Client: The target is anthranilate synthase component 2, with this sequence: MILLIDLCFRNGSLGFDEFVRPVARIVHHLGNDAISVHFRSVTDHFLSQAEAVILCGTPLADTAFLAETGAFSWLKKTRLPVLGICAGMEAICTIFGGTIRPCIEIGMTEVTVIGNDPIFQESGSFSAYELHTLACNNLRDLEVLAVSNQCIQVVRHQGKKIYGVMFHPEVRNEWVIERFVTLSGEEGISQ

The starting binder is: DDDDDDDDDEFIEEFVLLLISFVRRRIVLDEDPELSDEYLDELFYEAYDKVREDYGIEGVSEKLVEKLRRAFKRIMRFLFRN

Co-folded model of the target and the binder:
Amino acid sequence: MILLIDLCFRNGSLGFDEFVRPVARIVHHLGNDAISVHFRSVTDHFLSQAEAVILCGTPLADTAFLAETGAFSWLKKTRLPVLGICAGMEAICTIFGGTIRPCIEIGMTEVTVIGNDPIFQESGSFSAYELHTLACNNLRDLEVLAVSNQCIQVVRHQGKKIYGVMFHPEVRNEWVIERFVTLSGEEGISQ
Amino acid sequence: DDDDDDDDDEFIEEFVLLLISFVRRRIVLDEDPELSDEYLDELFYEAYDKVREDYGIEGVSEKLVEKLRRAFKRIMRFLFRN
């Protein structure tokens, strides 16, 4: 079971249909069960049932989750594989000691792979759909795996199976979610 | 422009950002659509009522709706023509 976390300002918002449901469709098409929970309602019970977690994005201007970072403190303790999408990457960045700065990318942008990781389909560059006004900066426990001209685009935690992507793979480049799910099923491969 | 432009400008900017967020997948699914006035108006009105309702935005004058629509179309053309 893959746990999808809704980072929108309110449970049951329009953002669920736009940012969570498309991720759920991809997970289901891969043959996995998906359960969604709002970020304020995450418990150890939900986490104990999960094989992996995906933190979903939010609409532009929906940044309430950044004022409630305590709700993401479980990230420091978890052994679960985690993928953060846009807002989810920002939450991961903040929890692991990074900072947030203004940075606007909306529309198709070139992302350049600069690190080696199984999350990537191939080396080089690819076009990605961006929808963000904030970016991650000053990474501590996270390594940079890809960049755009304007900001950090893909990160991986140095010691945990935790990834962040700033673009939206649920819109374009669905292979990111597919590869994350595949990597999460490979228990005991990474430390 | 008058002294309440800052409030209108910030409101318009934030609302347009929300609208863009909720039309994003349709633009991708339509695969490089022509951004005609008719197409952008369709996108605007489909998203406007939903976003206004969900975010509890009320009492928007027809003049302000027109400002929002013009700003939405201008920003969409800027962002998706490159």

Consultant: The structures and the effect of every change discussed here are computed predictions, not measurements.

Client: The first candidate changes binder phenylalanine 80 to methionine, in helix 3, where the ring rests against target Gly107. Would you keep it or drop it?

Consultant: Either way; predicted binding doesn't shift, so the parent sequence, our best so far, stays. Met80 finds no steady contact, and binder Arg24 lets go of target Glu18 and Phe19. Those contacts seem dispensable.

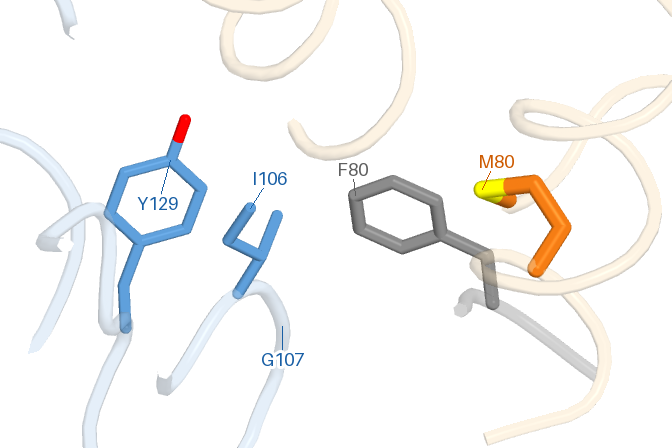
Binder phenylalanine 80 (gray) to methionine (orange), with target Ile106, Gly107 and Tyr129 in blue. The close-ups each come from a single predicted structure, whose polar contacts are dashed; the description keeps to bonds found in a majority of the models.

Client: In helix 1, binder Phe22 lies against target Leu14, Gly15, Glu18 and Pro59. Does changing phenylalanine 22 to tryptophan give a tighter hold?

Consultant: Seemingly not; the modelled grip loosens greatly. Trp22 keeps only Leu14 of those partners, and binder Arg24 loses its hydrogen bond to target His168. The larger ring system probably cannot settle into the same space.

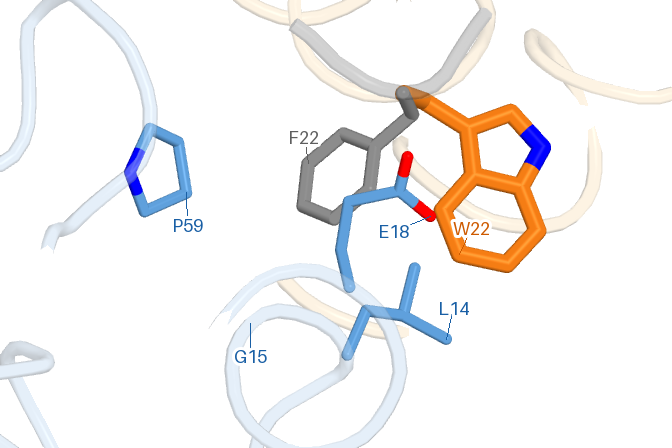
Binder phenylalanine 22 to tryptophan, with target Leu14, Gly15, Glu18 and Pro59.

Client: Could you say whether phenylalanine 22 to leucine, against that same patch, is favourable?

Consultant: No, it is predicted to be strongly unfavourable. Leu22 also reaches only target Leu14, and the bond to target His168 goes again. Leucine is hydrophobic but lacks a flat ring, so shape appears to matter.

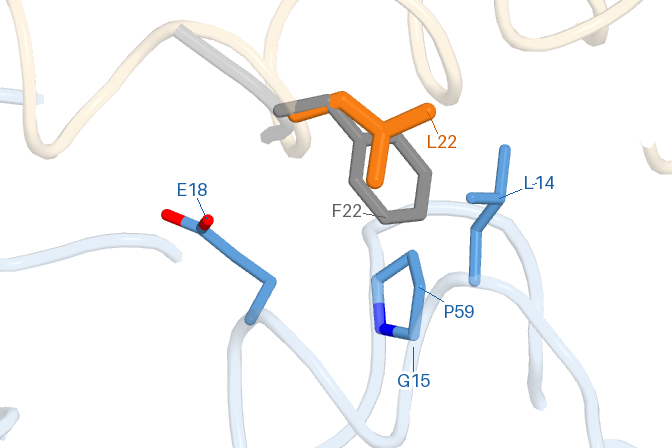
Binder phenylalanine 22 to leucine, with target Leu14, Gly15, Glu18 and Pro59.

Client: In helix 2, binder Tyr55 touches target Phe9. Relative to the parent sequence, does tyrosine 55 to arginine bind more tightly or more loosely?

Consultant: More tightly, by prediction, and this candidate becomes the parent sequence. Arg55 still touches Phe9 and adds a salt bridge to target Asp62. Its long stem likely preserves the packing while its positive tip reaches the acid.

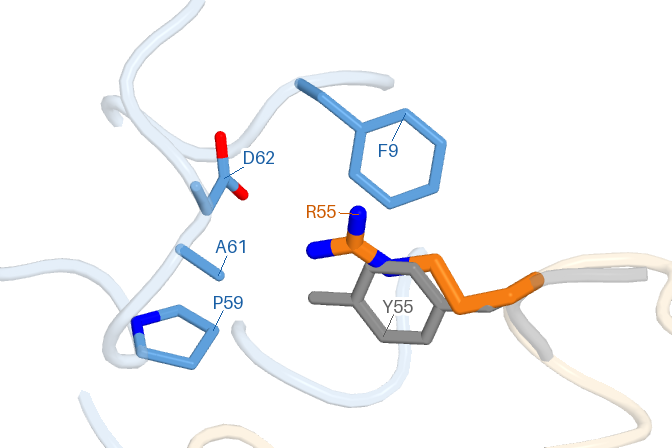
Binder tyrosine 55 to arginine, with target Phe9 and Asp62.

Client: Would you keep or drop binder phenylalanine 22 to aspartate, replacing the ring that meets target Leu14, Gly15, Glu18 and Pro59?

Consultant: Drop it; predicted binding suffers badly. Asp22 gives up that packing and puts a negative charge beside target Glu18, so repulsion probably compounds the loss. Binder Arg24 also leaves target Glu18 and Phe19 and touches Ile106.

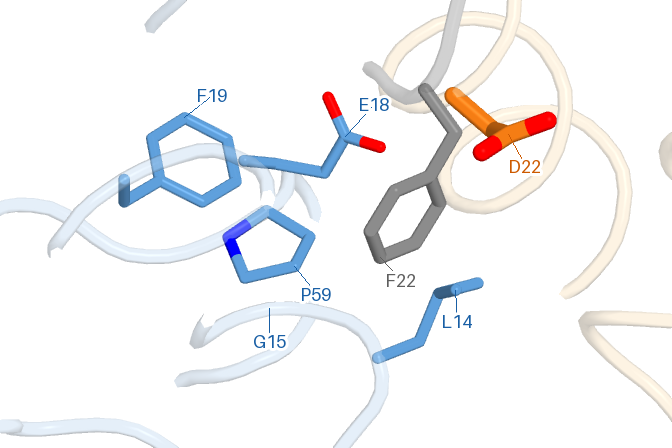
Binder phenylalanine 22 to aspartate, with target Leu14, Glu18 and Pro59.

Client: Binder Asp54, in helix 2, makes a salt bridge and a backbone hydrogen bond to target Arg10, touches Ser13 and Leu14, and hydrogen bonds to Leu14's backbone. Does aspartate 54 to glutamate hold on more tightly?

Consultant: Seemingly not; its computed grip loosens. Glu54 retains most of those contacts and adds target Phe9, but the backbone bond to Arg10 goes, as does binder Arg55's bridge to target Asp62. With charge unchanged, the extra length likely disturbs the local geometry.

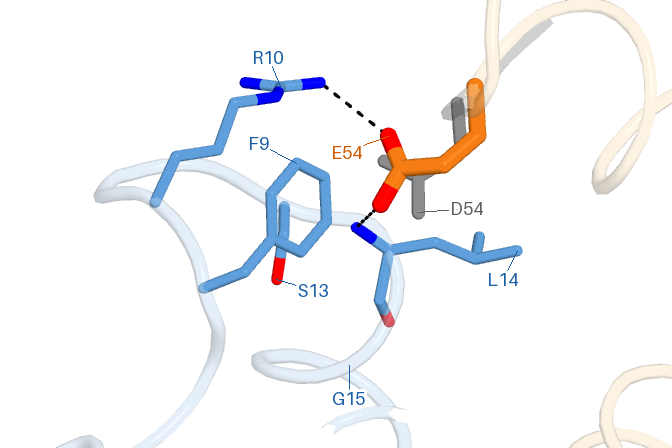
Binder aspartate 54 to glutamate, with target Phe9, Arg10, Ser13 and Leu14.

Client: Is aspartate 54 to asparagine, at that same site beside target Arg10, Ser13 and Leu14, a favourable change?

Consultant: No, the prediction is very unfavourable. Asn54 keeps only the contacts with target Leu14, and binder Arg55 again loses its salt bridge. Asparagine is similar in size but neutral, which suggests that charge helps hold this arrangement together.

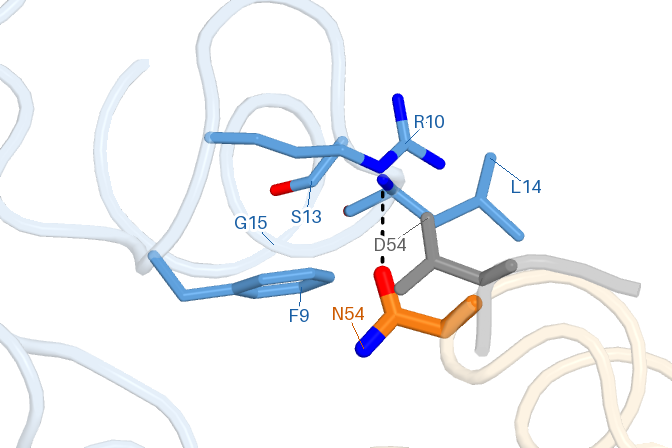
Binder aspartate 54 to asparagine, with target Arg10, Ser13 and Leu14.

Client: Binder Arg55 touches target Phe9 and pairs with Asp62. Is arginine 55 to lysine tighter or looser than the parent sequence?

Consultant: Looser, as modelled. Lys55 stays against Phe9 but makes no bridge to Asp62. Positive charge alone seems insufficient; arginine's longer reach and broader tip may be what allow the pairing.

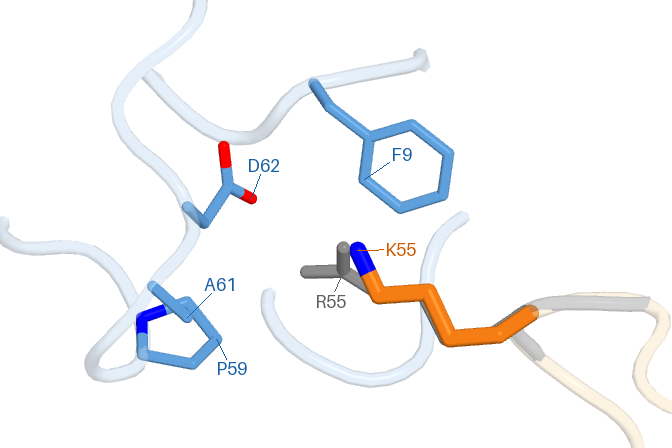
Binder arginine 55 to lysine, with target Phe9 and Asp62.

Client: In helix 3, binder Leu79 leans on target Ile106. Would you keep or drop leucine 79 to isoleucine?

Consultant: Either way; expected binding is about the same, and the parent sequence stays. Ile79 also meets Ile106, so this hydrophobic contact apparently tolerates different branching.

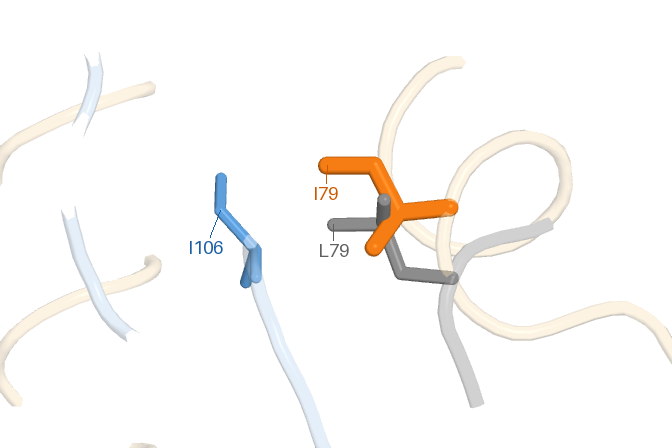
Binder leucine 79 to isoleucine, with target Ile106.

Client: Binder Ser21, in helix 1, touches target Pro59 and hydrogen bonds to the backbone of Leu60. Does serine 21 to threonine tighten the hold?

Consultant: Seemingly not; the predicted grip stays similar, so serine remains. Thr21 preserves both contacts and adds target Phe19 and Leu131, while binder Arg24 loses target His168 and Val171. The shared hydroxyl may matter more than the added methyl group.

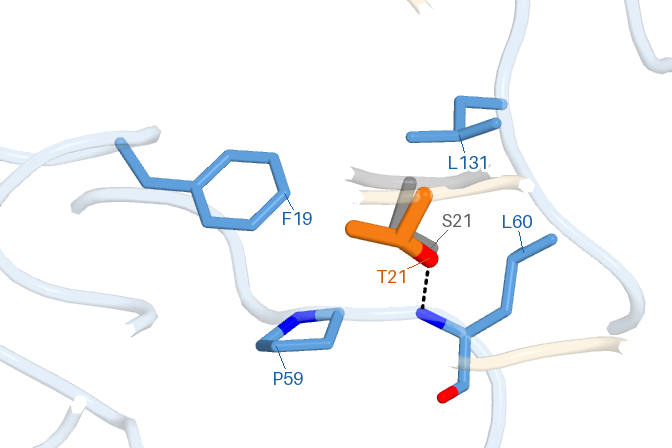
Binder serine 21 to threonine, with target Phe19, Pro59, Leu60 and Leu131.

Client: Binder Val51, in helix 2, only grazes target Leu14. Could you say whether valine 51 to alanine is favourable?

Consultant: No, it is computed to be strongly unfavourable. Ala51 has no lasting target contact. Over in helix 1, binder Leu18 loses target Ala61, Phe22 loses target Pro59, and Arg24 loses its bridge to target Glu18. Valine's slight contact hardly explains this; it may instead support the packing between the binder's helices.

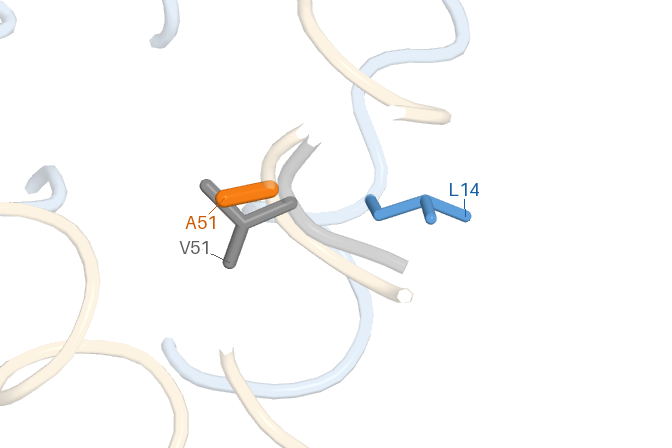
Binder valine 51 to alanine, with target Leu14.

Client: Is binder phenylalanine 80 to tryptophan, where the ring meets target Gly107, tighter or looser than the parent sequence?

Consultant: Neither; predicted affinity roughly matches, and phenylalanine stays. Like methionine, Trp80 makes no stable contact, and binder Arg24 releases target Glu18 and Phe19. Position 80 appears to contribute little.

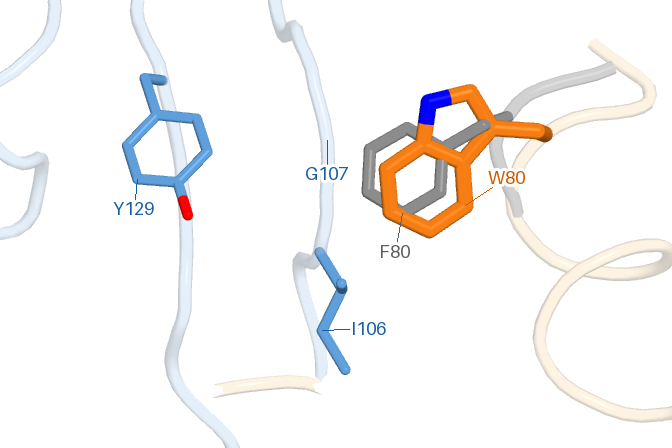
Binder phenylalanine 80 to tryptophan, with target Ile106, Gly107 and Tyr129.

Client: Would you keep or drop binder phenylalanine 22 to alanine, at the patch formed by target Leu14, Gly15, Glu18 and Pro59?

Consultant: Drop it; modelled binding suffers. Ala22 merely brushes Leu14 and Glu18, and binder Arg24 loses its bridge to Glu18. A methyl group probably covers too little surface, though the contacts don't explain why it costs less than leucine or tryptophan did.

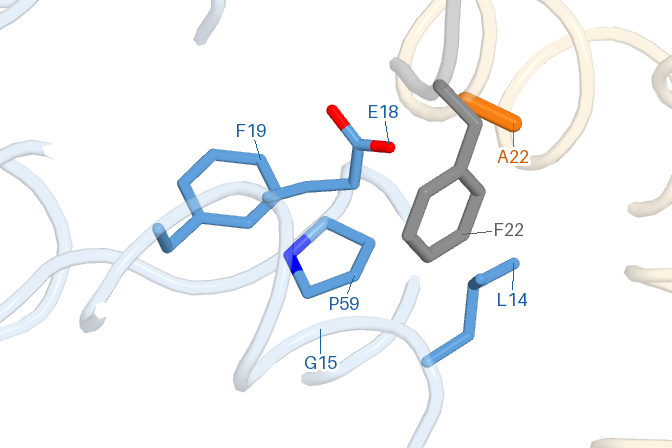
Binder phenylalanine 22 to alanine, with target Leu14, Gly15, Glu18 and Pro59.

Client: Binder Arg24, in helix 1, forms salt bridges with target Glu18 and Glu170, hydrogen bonds to His168 and Glu18's backbone, and touches Phe19, Tyr129 and Val171. Does arginine 24 to alanine hold on more tightly?

Consultant: Seemingly yes; the predicted grip tightens, and this becomes the parent sequence, with Arg55 retained. Ala24 touches only target Tyr129. Binder Arg25 gains a backbone hydrogen bond to Tyr129 and is no longer close to the target's own Arg25, while binder Val28 trades target Val171 for Met108. The small side chain may let the helix settle better, with less repulsion. Arginine's polar contacts may also never have repaid the cost of shedding water.

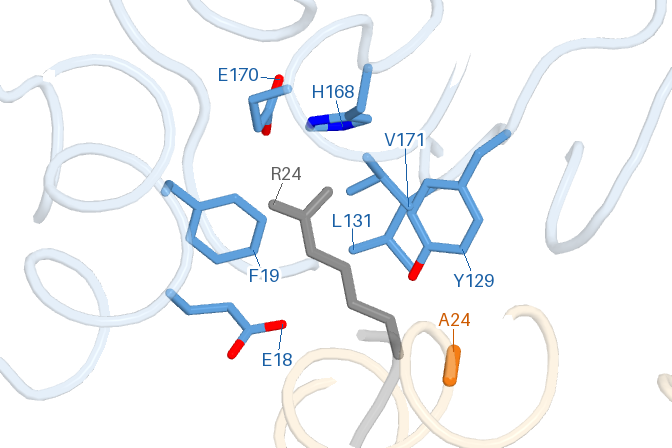
Binder arginine 24 to alanine, with target Glu18, Tyr129, His168 and Glu170.

Client: Binder Asp54 engages target Arg10, Ser13 and Leu14. Is aspartate 54 to methionine favourable?

Consultant: No, unfavourable by prediction. Met54 keeps the backbone bond to Arg10 and reaches target Pro59, but loses the salt bridge and the Ser13 and Leu14 contacts. Binder Arg55 also parts from target Phe9 and Asp62. Hydrophobic packing apparently cannot replace this polar network.

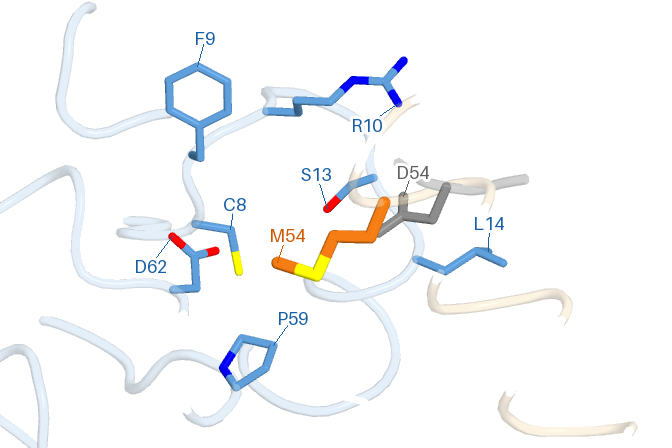
Binder aspartate 54 to methionine, with target Arg10, Leu14, Pro59 and Asp62.

Client: Is binder phenylalanine 22 to tyrosine, against target Leu14, Gly15, Glu18 and Pro59, tighter or looser than the parent sequence?

Consultant: Neither; computed affinity is about equal, so phenylalanine stays. Tyr22 keeps all those partners and hydrogen bonds to Gly15's backbone, while binder Leu18 gains Pro59. The shared ring likely does the work, with the hydroxyl adding no clear benefit.

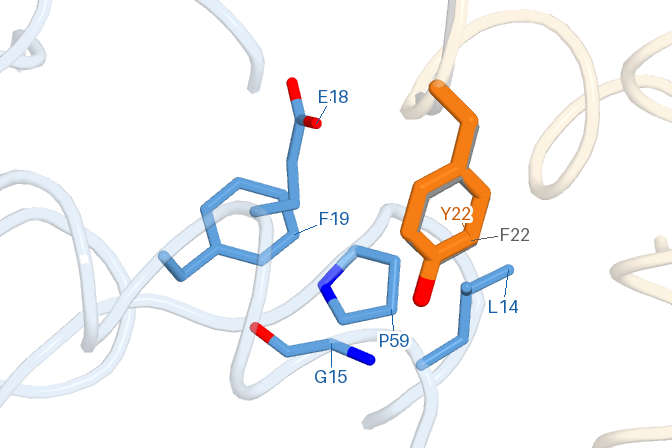
Binder phenylalanine 22 to tyrosine, with target Leu14, Gly15, Glu18 and Pro59.

Client: Binder Ile20, in helix 1, lightly brushes target Leu60, Ile106 and Leu131. Would you keep or drop isoleucine 20 to leucine?

Consultant: Drop it; predicted binding suffers. Leu20 skims only Leu60 and Ile106. New contacts appear, including a bridge from binder Arg26 to target Glu18, but binder Asp54 loses target Arg10 and binder Lys50 loses target Leu14. The altered branching may shift how the helices sit on the target.

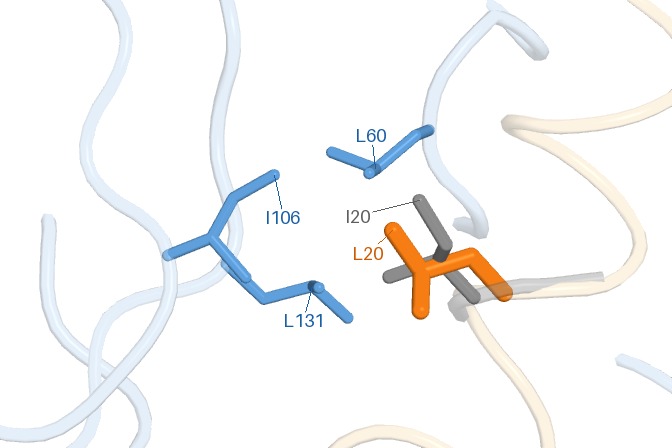
Binder isoleucine 20 to leucine, with target Leu60, Ile106 and Leu131.

Client: Which candidate is best overall?

Consultant: The one combining tyrosine 55 to arginine with arginine 24 to alanine. It is predicted to bind far better than the starting binder, with a confidently modelled interface. Its sequence is: DDDDDDDDDEFIEEFVLLLISFVARRIVLDEDPELSDEYLDELFYEAYDKVREDRGIEGVSEKLVEKLRRAFKRIMRFLFRN

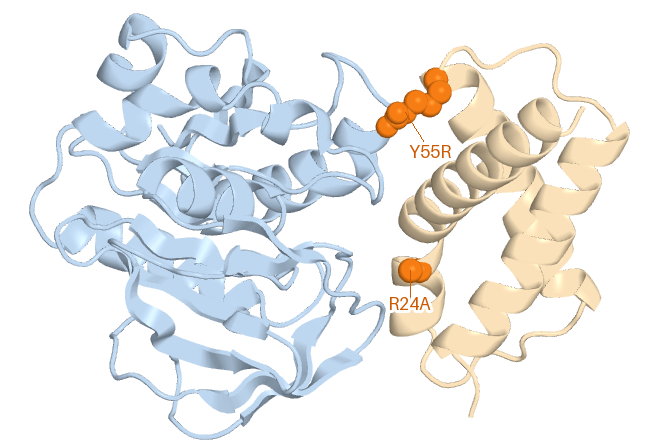
The final complex, with the target pale blue, the binder pale orange, and binder Ala24 and Arg55 as orange spheres.

Client: What does this target want from a binder?

Consultant: In helix 1, the predictions favour phenylalanine or tyrosine at binder position 22, covering target Leu14, Gly15, Glu18 and Pro59. They prefer small alanine to arginine at 24, beside target Tyr129, and accept serine or threonine at 21, bonding to the backbone of target Leu60. In helix 2, they favour a short acid, aspartate, at 54 for target Arg10, and arginine at 55 for target Phe9 and Asp62. Positions 79 and 80 in helix 3 tolerate the hydrophobic replacements tried.

They disfavour tryptophan, leucine, aspartate or alanine at 22, longer or uncharged residues at 54, and lysine at 55. They also favour retaining binder Ile20 and Val51, which scarcely touch the target but may position the residues that do.